Interviewer: The target is a DUF4332 domain-containing protein from Cyanophyceae, and this sequence may be just one domain of it: MKFSTTSQTCSSLNFPIDQLPALSTEDCQKLKDHAITNTCTLLQKAGRNKAQKEELAIALGVRFQLLTKWIAFADLARIPAVGCQHCGVIVHSGIVSVEQLAQTPLDKLHKQIMRLQVQNFNRADLCPDIGEMSIWIKQAQQLMTKKIRAVI

The starting design is a minibinder of 63 residues: QYNAEPVLKYLAELLAMLEEIMEELKKEGKEEDYKEVKDFYEEAKDMMIYHKDFAEMFAQMNQ

Where on the target does it sit?

Designer: Its two helices lie against a mostly helical surface. That site includes the target's loop residue Arg48, a patch around Phe64 and Thr68, the stretch from Ser93 to Gln103, and the end of the chain from Met144 to Ile152. All the structures and outcomes we discuss are computed predictions, not experimental measurements.

Interviewer: Each round is compared with the working design, the best one so far. What does lysine in place of Asp33 do?

Designer: It ranks far better and is carried forward. Asp33, in the binder's second helix, has no steady contact with the target. Lysine hydrogen-bonds to the backbone of target Val151 and rests against Ile152, probably because it is longer and can donate a hydrogen bond. Elsewhere, binder Asp39 gains a backbone hydrogen bond with target Arg48, while binder Tyr10 leaves target Met144.

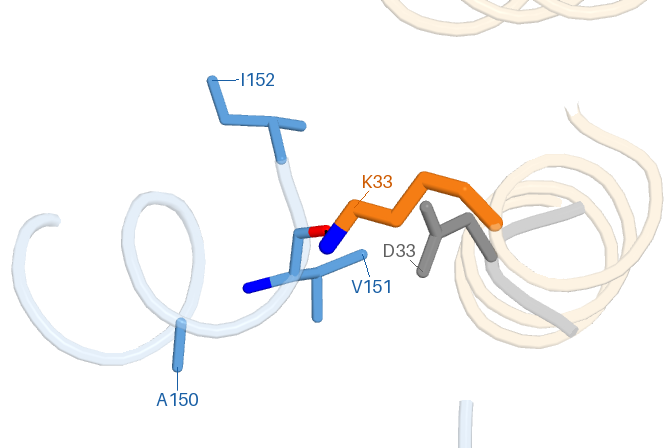
Lysine (orange) in place of Asp33 (gray), with target Ala150, Val151 and Ile152 in blue. Only one of the repeated predictions is pictured each time, with dashes for its possible hydrogen bonds; only those that persist from model to model count as bonds in the text.

Interviewer: What about threonine in place of Met61?

Designer: The ranking is about the same, so methionine stays. At the far end of the second helix, it lies against target Gln65, which the shorter threonine only grazes. Binder Tyr10 also regains target Met144, so these small changes may offset each other.

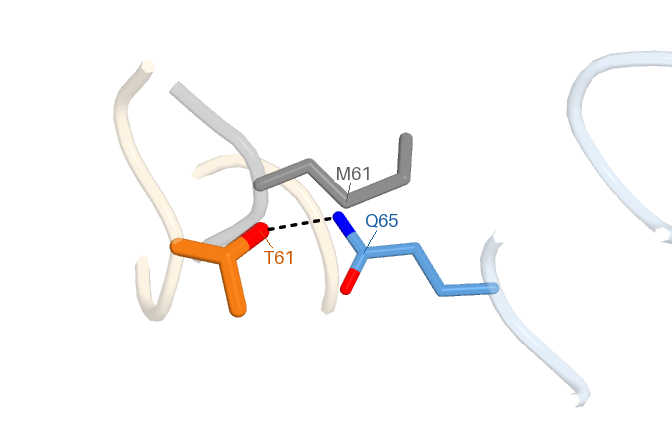
Threonine in place of Met61, with target Gln65.

Interviewer: And valine in place of Phe40?

Designer: That ranks far worse and is dropped. From the second helix, the phenylalanine ring spans target Lys147, Ile148 and Val151, whereas valine reaches only Val151. Both side chains are hydrophobic, so the patch seems to need the ring's size and reach as well.

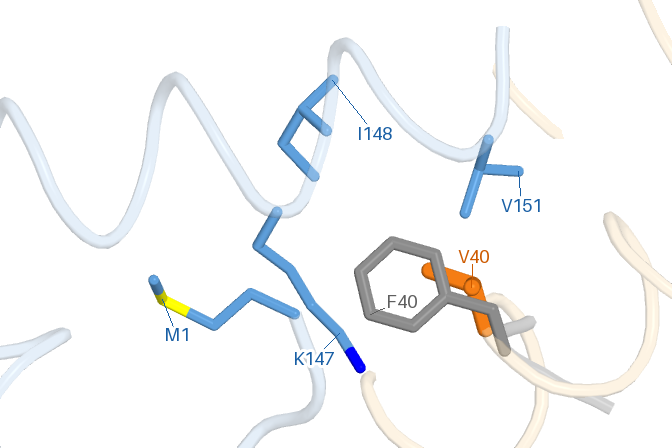
Valine in place of Phe40, with target Lys147, Ile148 and Val151.

Interviewer: How does arginine in place of Glu36 fare?

Designer: It ranks better and joins the working design. One turn along from Lys33, the glutamate hardly meets target Val151. Arginine lies against that residue and hydrogen-bonds to its backbone, suggesting again that long donors suit this end of the target. Binder Lys33 shifts its own bond to the backbone of target Ile152, and binder Asp46 gains a salt bridge with target Arg48.

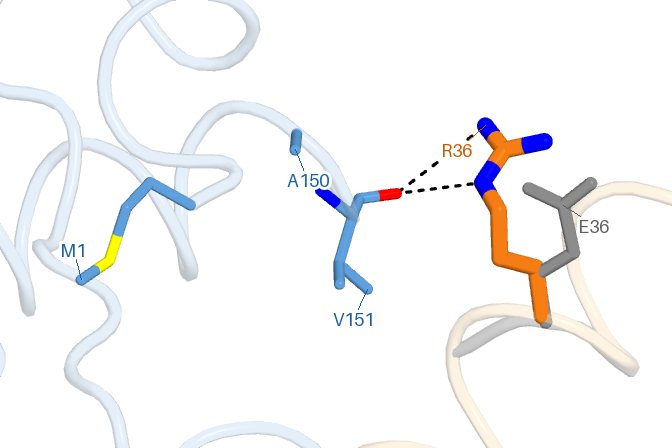
Arginine in place of Glu36, with target Ala150 and Val151.

Interviewer: What happens with leucine in place of Phe54?

Designer: Leucine ranks better and is kept. Either side chain at this second-helix position sits against target Thr68 and Val96, so the direct contacts don't explain the gain. Leucine may let the helix settle differently. Binder His51 gains a hydrogen bond to target Glu99, and binder Asp53 meets target Lys50, while binder Met47 and Tyr50 lose target Glu99 and Val96, respectively.

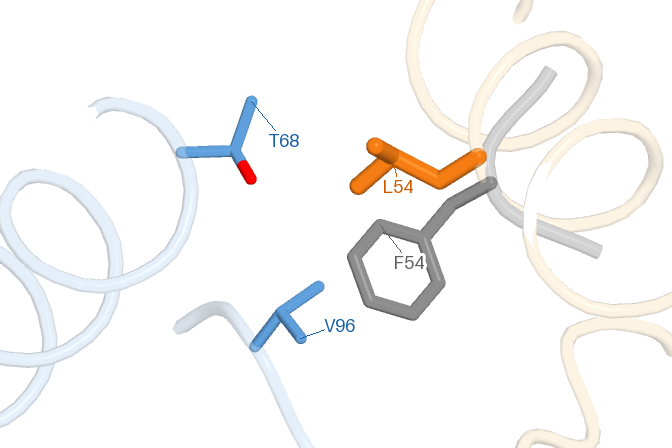
Leucine in place of Phe54, with target Thr68 and Val96.

Interviewer: One turn further along, what about tyrosine in place of Met57?

Designer: The two rank about level, and Met57 remains. Methionine touches target Phe64 and Gln65, while tyrosine keeps only Gln65. The stiffer, more polar ring appears to offer no advantage over a flexible chain.

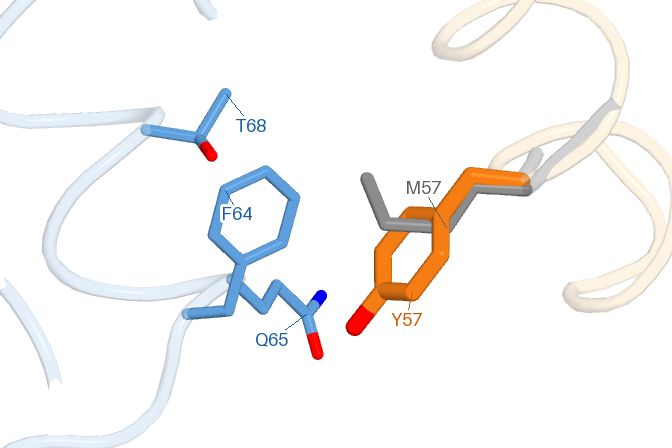
Tyrosine in place of Met57, with target Phe64, Gln65 and Thr68.

Interviewer: And glutamine in place of Ala44?

Designer: The ranking hardly moves, so alanine stays. It makes no steady target contact from the middle of the second helix, and glutamine merely brushes target Lys147. Binder Asp46 loses its packing against target Arg48, and binder His51 loses target Glu99 and Gln100, without an evident cost.

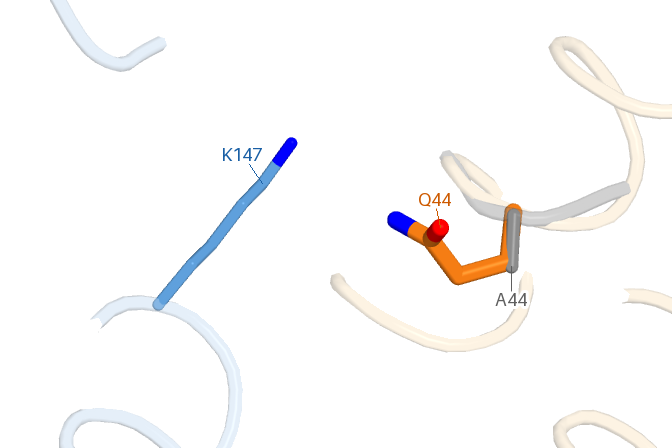
Glutamine in place of Ala44, with target Lys147.

Interviewer: This round pairs alanine in place of Phe40 with asparagine in place of Glu43. What is the result?

Designer: The pair ranks far worse, and neither is kept. Alanine holds on to target Val151 but gives up Lys147 and Ile148. Binder Glu43, a turn away, forms salt bridges with target Arg48 and Lys147, whereas the shorter, neutral asparagine scarcely reaches Arg48. Hydrogen bonds from binder Arg36 to target Val151 and from binder His51 to target Glu99 also disappear. The earlier valine result suggests that losing the ring could be enough, so the cost of changing Glu43 alone is unknown.

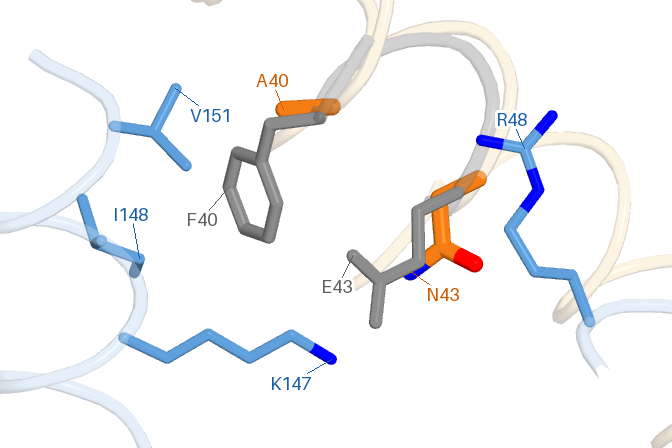
Alanine in place of Phe40 and asparagine in place of Glu43, with target Arg48, Lys147, Ile148 and Val151.

Interviewer: How about glutamine in place of Ile49 together with tyrosine in place of Phe58?

Designer: Together they rank better, and both enter the working design. Neither of the old second-helix residues has a steady target contact at this stage. Gln49 has none either, and Tyr58 just skims target Val96. Binder Met47 regains target Glu99, while binder Asn3 loses a backbone hydrogen bond with target Gln100. These contacts offer no clear explanation. More polar side chains may suit these positions, but neither substitution can be credited alone.

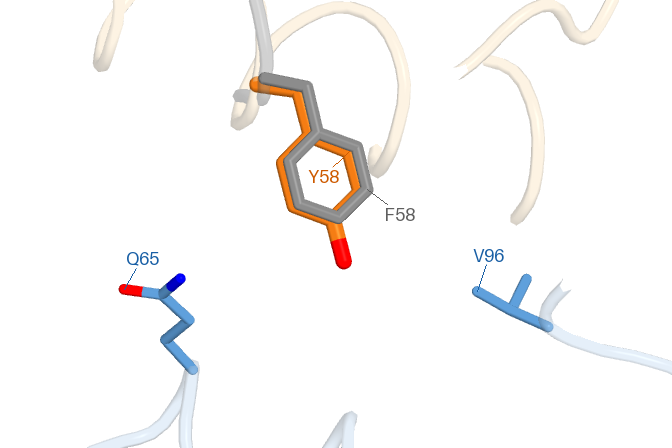
Tyrosine in place of Phe58, with target Gln65 and Val96.

Interviewer: What comes of phenylalanine in place of Tyr10 with lysine in place of Arg36?

Designer: It is roughly a tie, so the working design stands. In the first helix, phenylalanine keeps tyrosine's contact with target Gln103 and adds Met144. Lysine rests against target Val151 and hydrogen-bonds to the backbone of Ala150, where arginine bonds to that of Val151. One long, positive donor may be standing in for another.

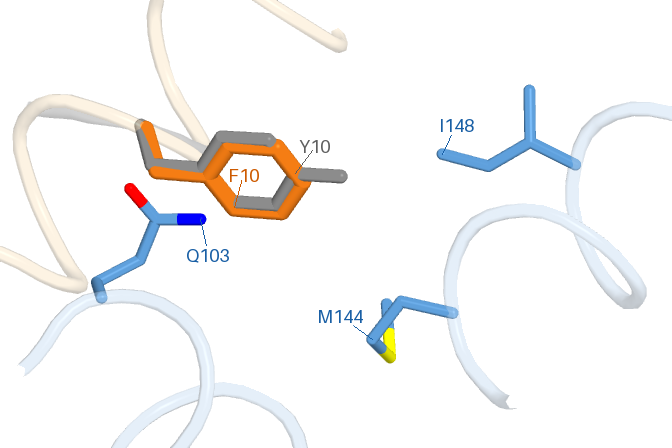
Phenylalanine in place of Tyr10, with target Gln103, Met144 and Ile148.

Interviewer: And lysine in place of Gln60?

Designer: It ranks much the same and is not adopted. In the working design, this position near the binder's end has no lasting target contact with either side chain. A salt bridge appears between binder Glu43 and target Arg48, but brings no clear benefit.

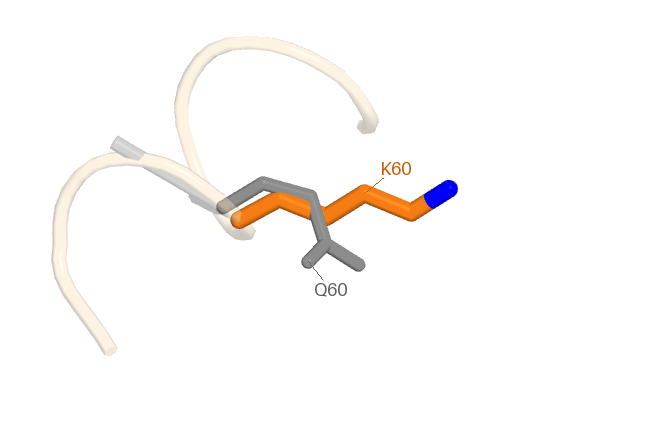
Lysine in place of Gln60, with no target residue close enough to be drawn.

Interviewer: What does tyrosine in place of Asp46 do?

Designer: That variant ranks far worse, so aspartate stays. Midway along the second helix, Asp46 lies against target Arg48 and forms a salt bridge with it. Tyrosine spreads over target Arg48, Asn49, Lys50 and Lys53, but has no charge to offer this positive patch. Binder Tyr50 also loses target Lys50, while binder Arg36 adds packing against target Val151. The likely lesson is that wider contact cannot replace the charge pairing here.

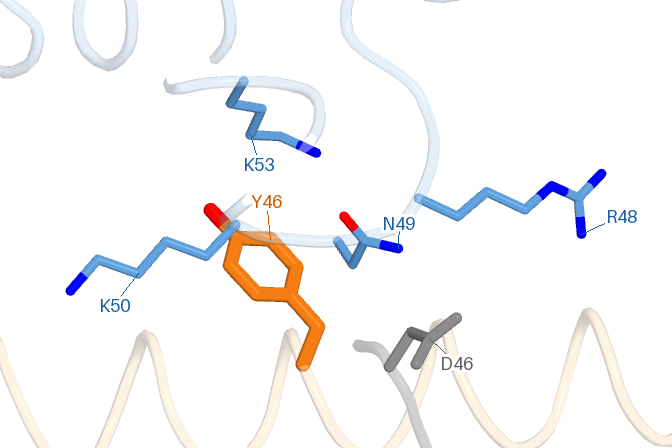
Tyrosine in place of Asp46, with target Arg48, Asn49, Lys50 and Lys53.

Interviewer: A turn earlier, what about valine in place of Glu42?

Designer: The ranking is essentially unchanged, and Glu42 is retained. Both side chains only graze target Arg48. Unlike Asp46, this binder acid has no salt bridge with the target to lose, which may be why its charge is dispensable.

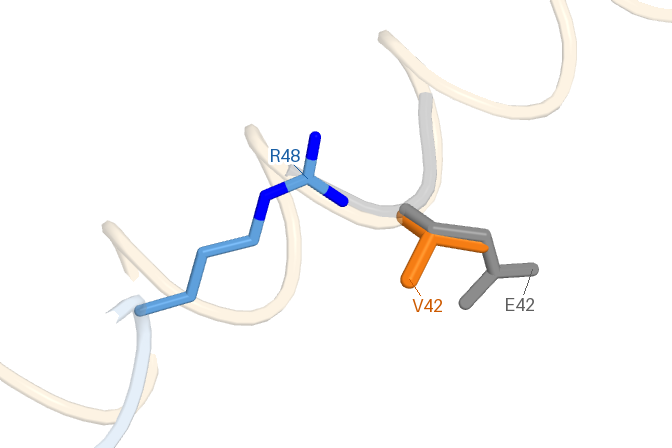
Valine in place of Glu42, with target Arg48.

Interviewer: How does phenylalanine in place of Tyr10 fare alongside glutamate in place of Asp39?

Designer: They rank about even with the working design, and neither is carried forward. Phenylalanine again touches target Met144 as well as Gln103. In the second helix, glutamate preserves aspartate's salt bridge with target Arg48, so that pairing seems to tolerate either length of acid.

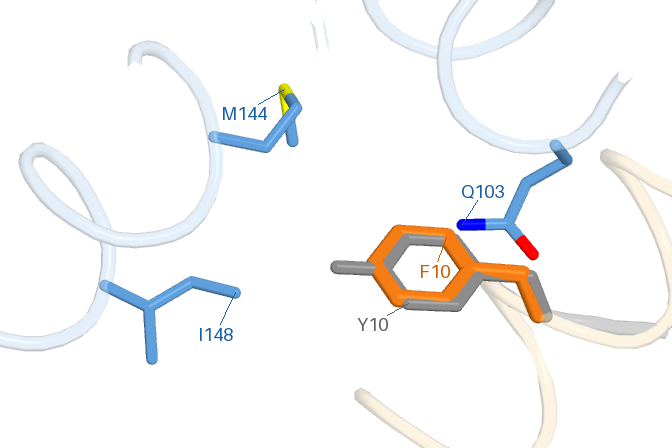
Phenylalanine in place of Tyr10, beside target Gln103, Met144 and Ile148.

Interviewer: And tryptophan in place of Tyr50?

Designer: There is no real change in rank, so tyrosine stays. From the second helix it lies against target Lys50 and Lys53. The larger tryptophan keeps both and extends to target Phe64 and Thr68, but binder Leu54 loses its own contact with Thr68. The gain and loss may cancel.

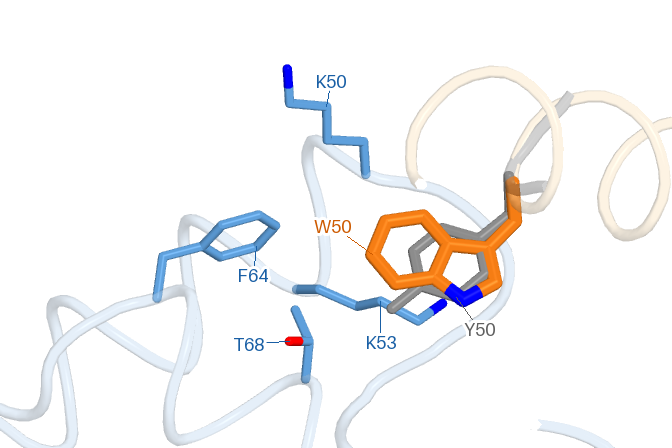
Tryptophan in place of Tyr50, with target Lys50, Lys53, Phe64 and Thr68.

Interviewer: What about phenylalanine in place of Leu18?

Designer: It ranks far worse and is set aside. Leu18, in the first helix, makes only glancing contact with target Ile152. With phenylalanine, the prediction cannot place the binder reliably, so there are no new contacts to interpret. The bulkier ring might disturb how the binder's helices fit together, but that is conjecture.

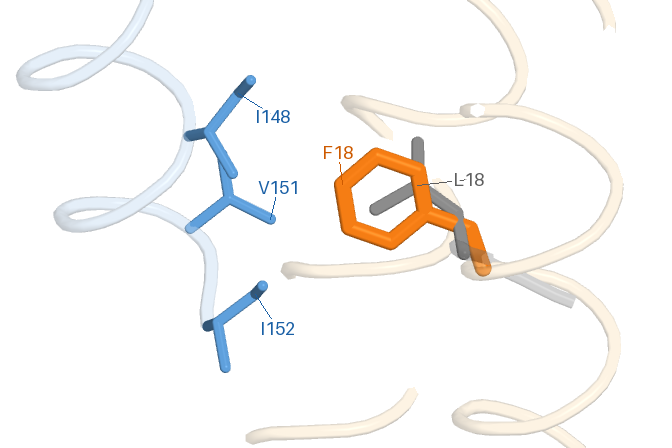
Phenylalanine in place of Leu18, with target Ile148, Val151 and Ile152.

Interviewer: What happens with glutamine in place of His51?

Designer: Glutamine ranks worse, so histidine remains. From the second helix, His51 hydrogen-bonds to target Ser97 and Glu99 and leans against Gln100. Glutamine keeps only the bond to Ser97. The rigid ring, with its two nitrogens, probably serves these neighbours together better than a flexible amide can.

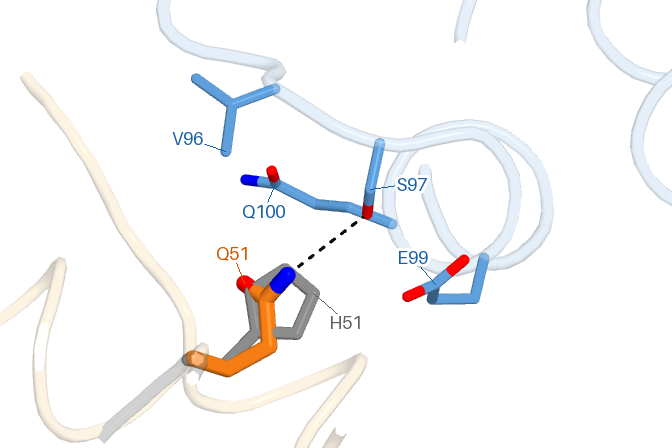
Glutamine in place of His51, with target Ser97, Glu99 and Gln100.

Interviewer: And phenylalanine in place of Tyr10 on its own?

Designer: It ranks about the same, and Tyr10 stays. Without the hydroxyl, the ring still meets target Gln103 and adds Met144. As in both paired rounds, that extra hydrophobic contact brings no apparent gain.

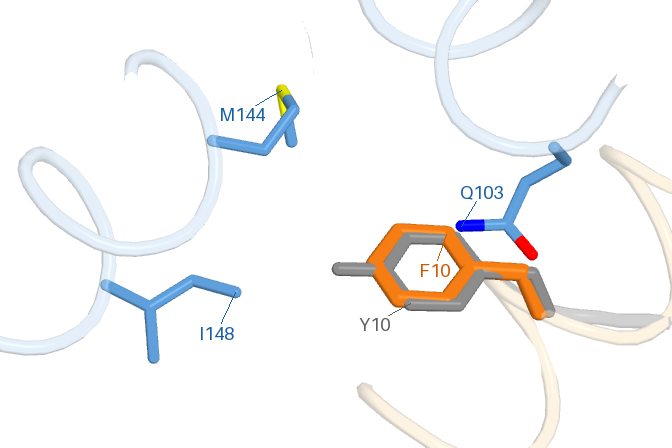
Phenylalanine in place of Tyr10, near target Gln103, Met144 and Ile148.

Interviewer: Which design is best overall?

Designer: It is the one carrying Lys33, Arg36, Gln49, Leu54 and Tyr58: QYNAEPVLKYLAELLAMLEEIMEELKKEGKEEKYKRVKDFYEEAKDMMQYHKDLAEMYAQMNQ

It ranks far better than the start, and its interface is predicted with confidence.

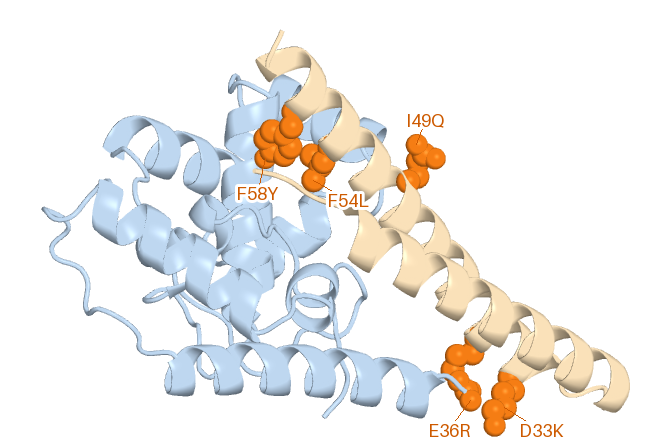
The whole final complex, with the target in pale blue, the binder in pale orange and the side chains that differ from the start as orange spheres.

Interviewer: What does this target want from a binder?

Designer: The predictions favor an interface carried mainly by the second helix. At the target's chain end, they favor a large hydrophobic ring at binder position 40, covering target Lys147, Ile148 and Val151, with binder Leu14, Ile21 and Val37 making hydrophobic contacts nearby. They also favor long, positive donors at binder positions 33 and 36, which reach the backbone of target Ile152 and Val151.

Around target Arg48 and Lys147, the modelled interface uses acids at binder positions 39, 43 and 46, with the clearest evidence for Asp46. Further along the binder, histidine is preferred to glutamine at 51, facing target Ser97 and Glu99, and leucine to phenylalanine at 54, facing target Thr68 and Val96. Binder Gln49 and Tyr58 are supported only as a pair.

The predictions argue against shrinking the binder's Phe40, trading the charge of Asp46 for aromatic bulk, or putting phenylalanine at 18. They are largely indifferent to the substitutions tried at binder positions 10, 42, 44, 50, 57, 60 and 61, even when the new side chain touches more of the target.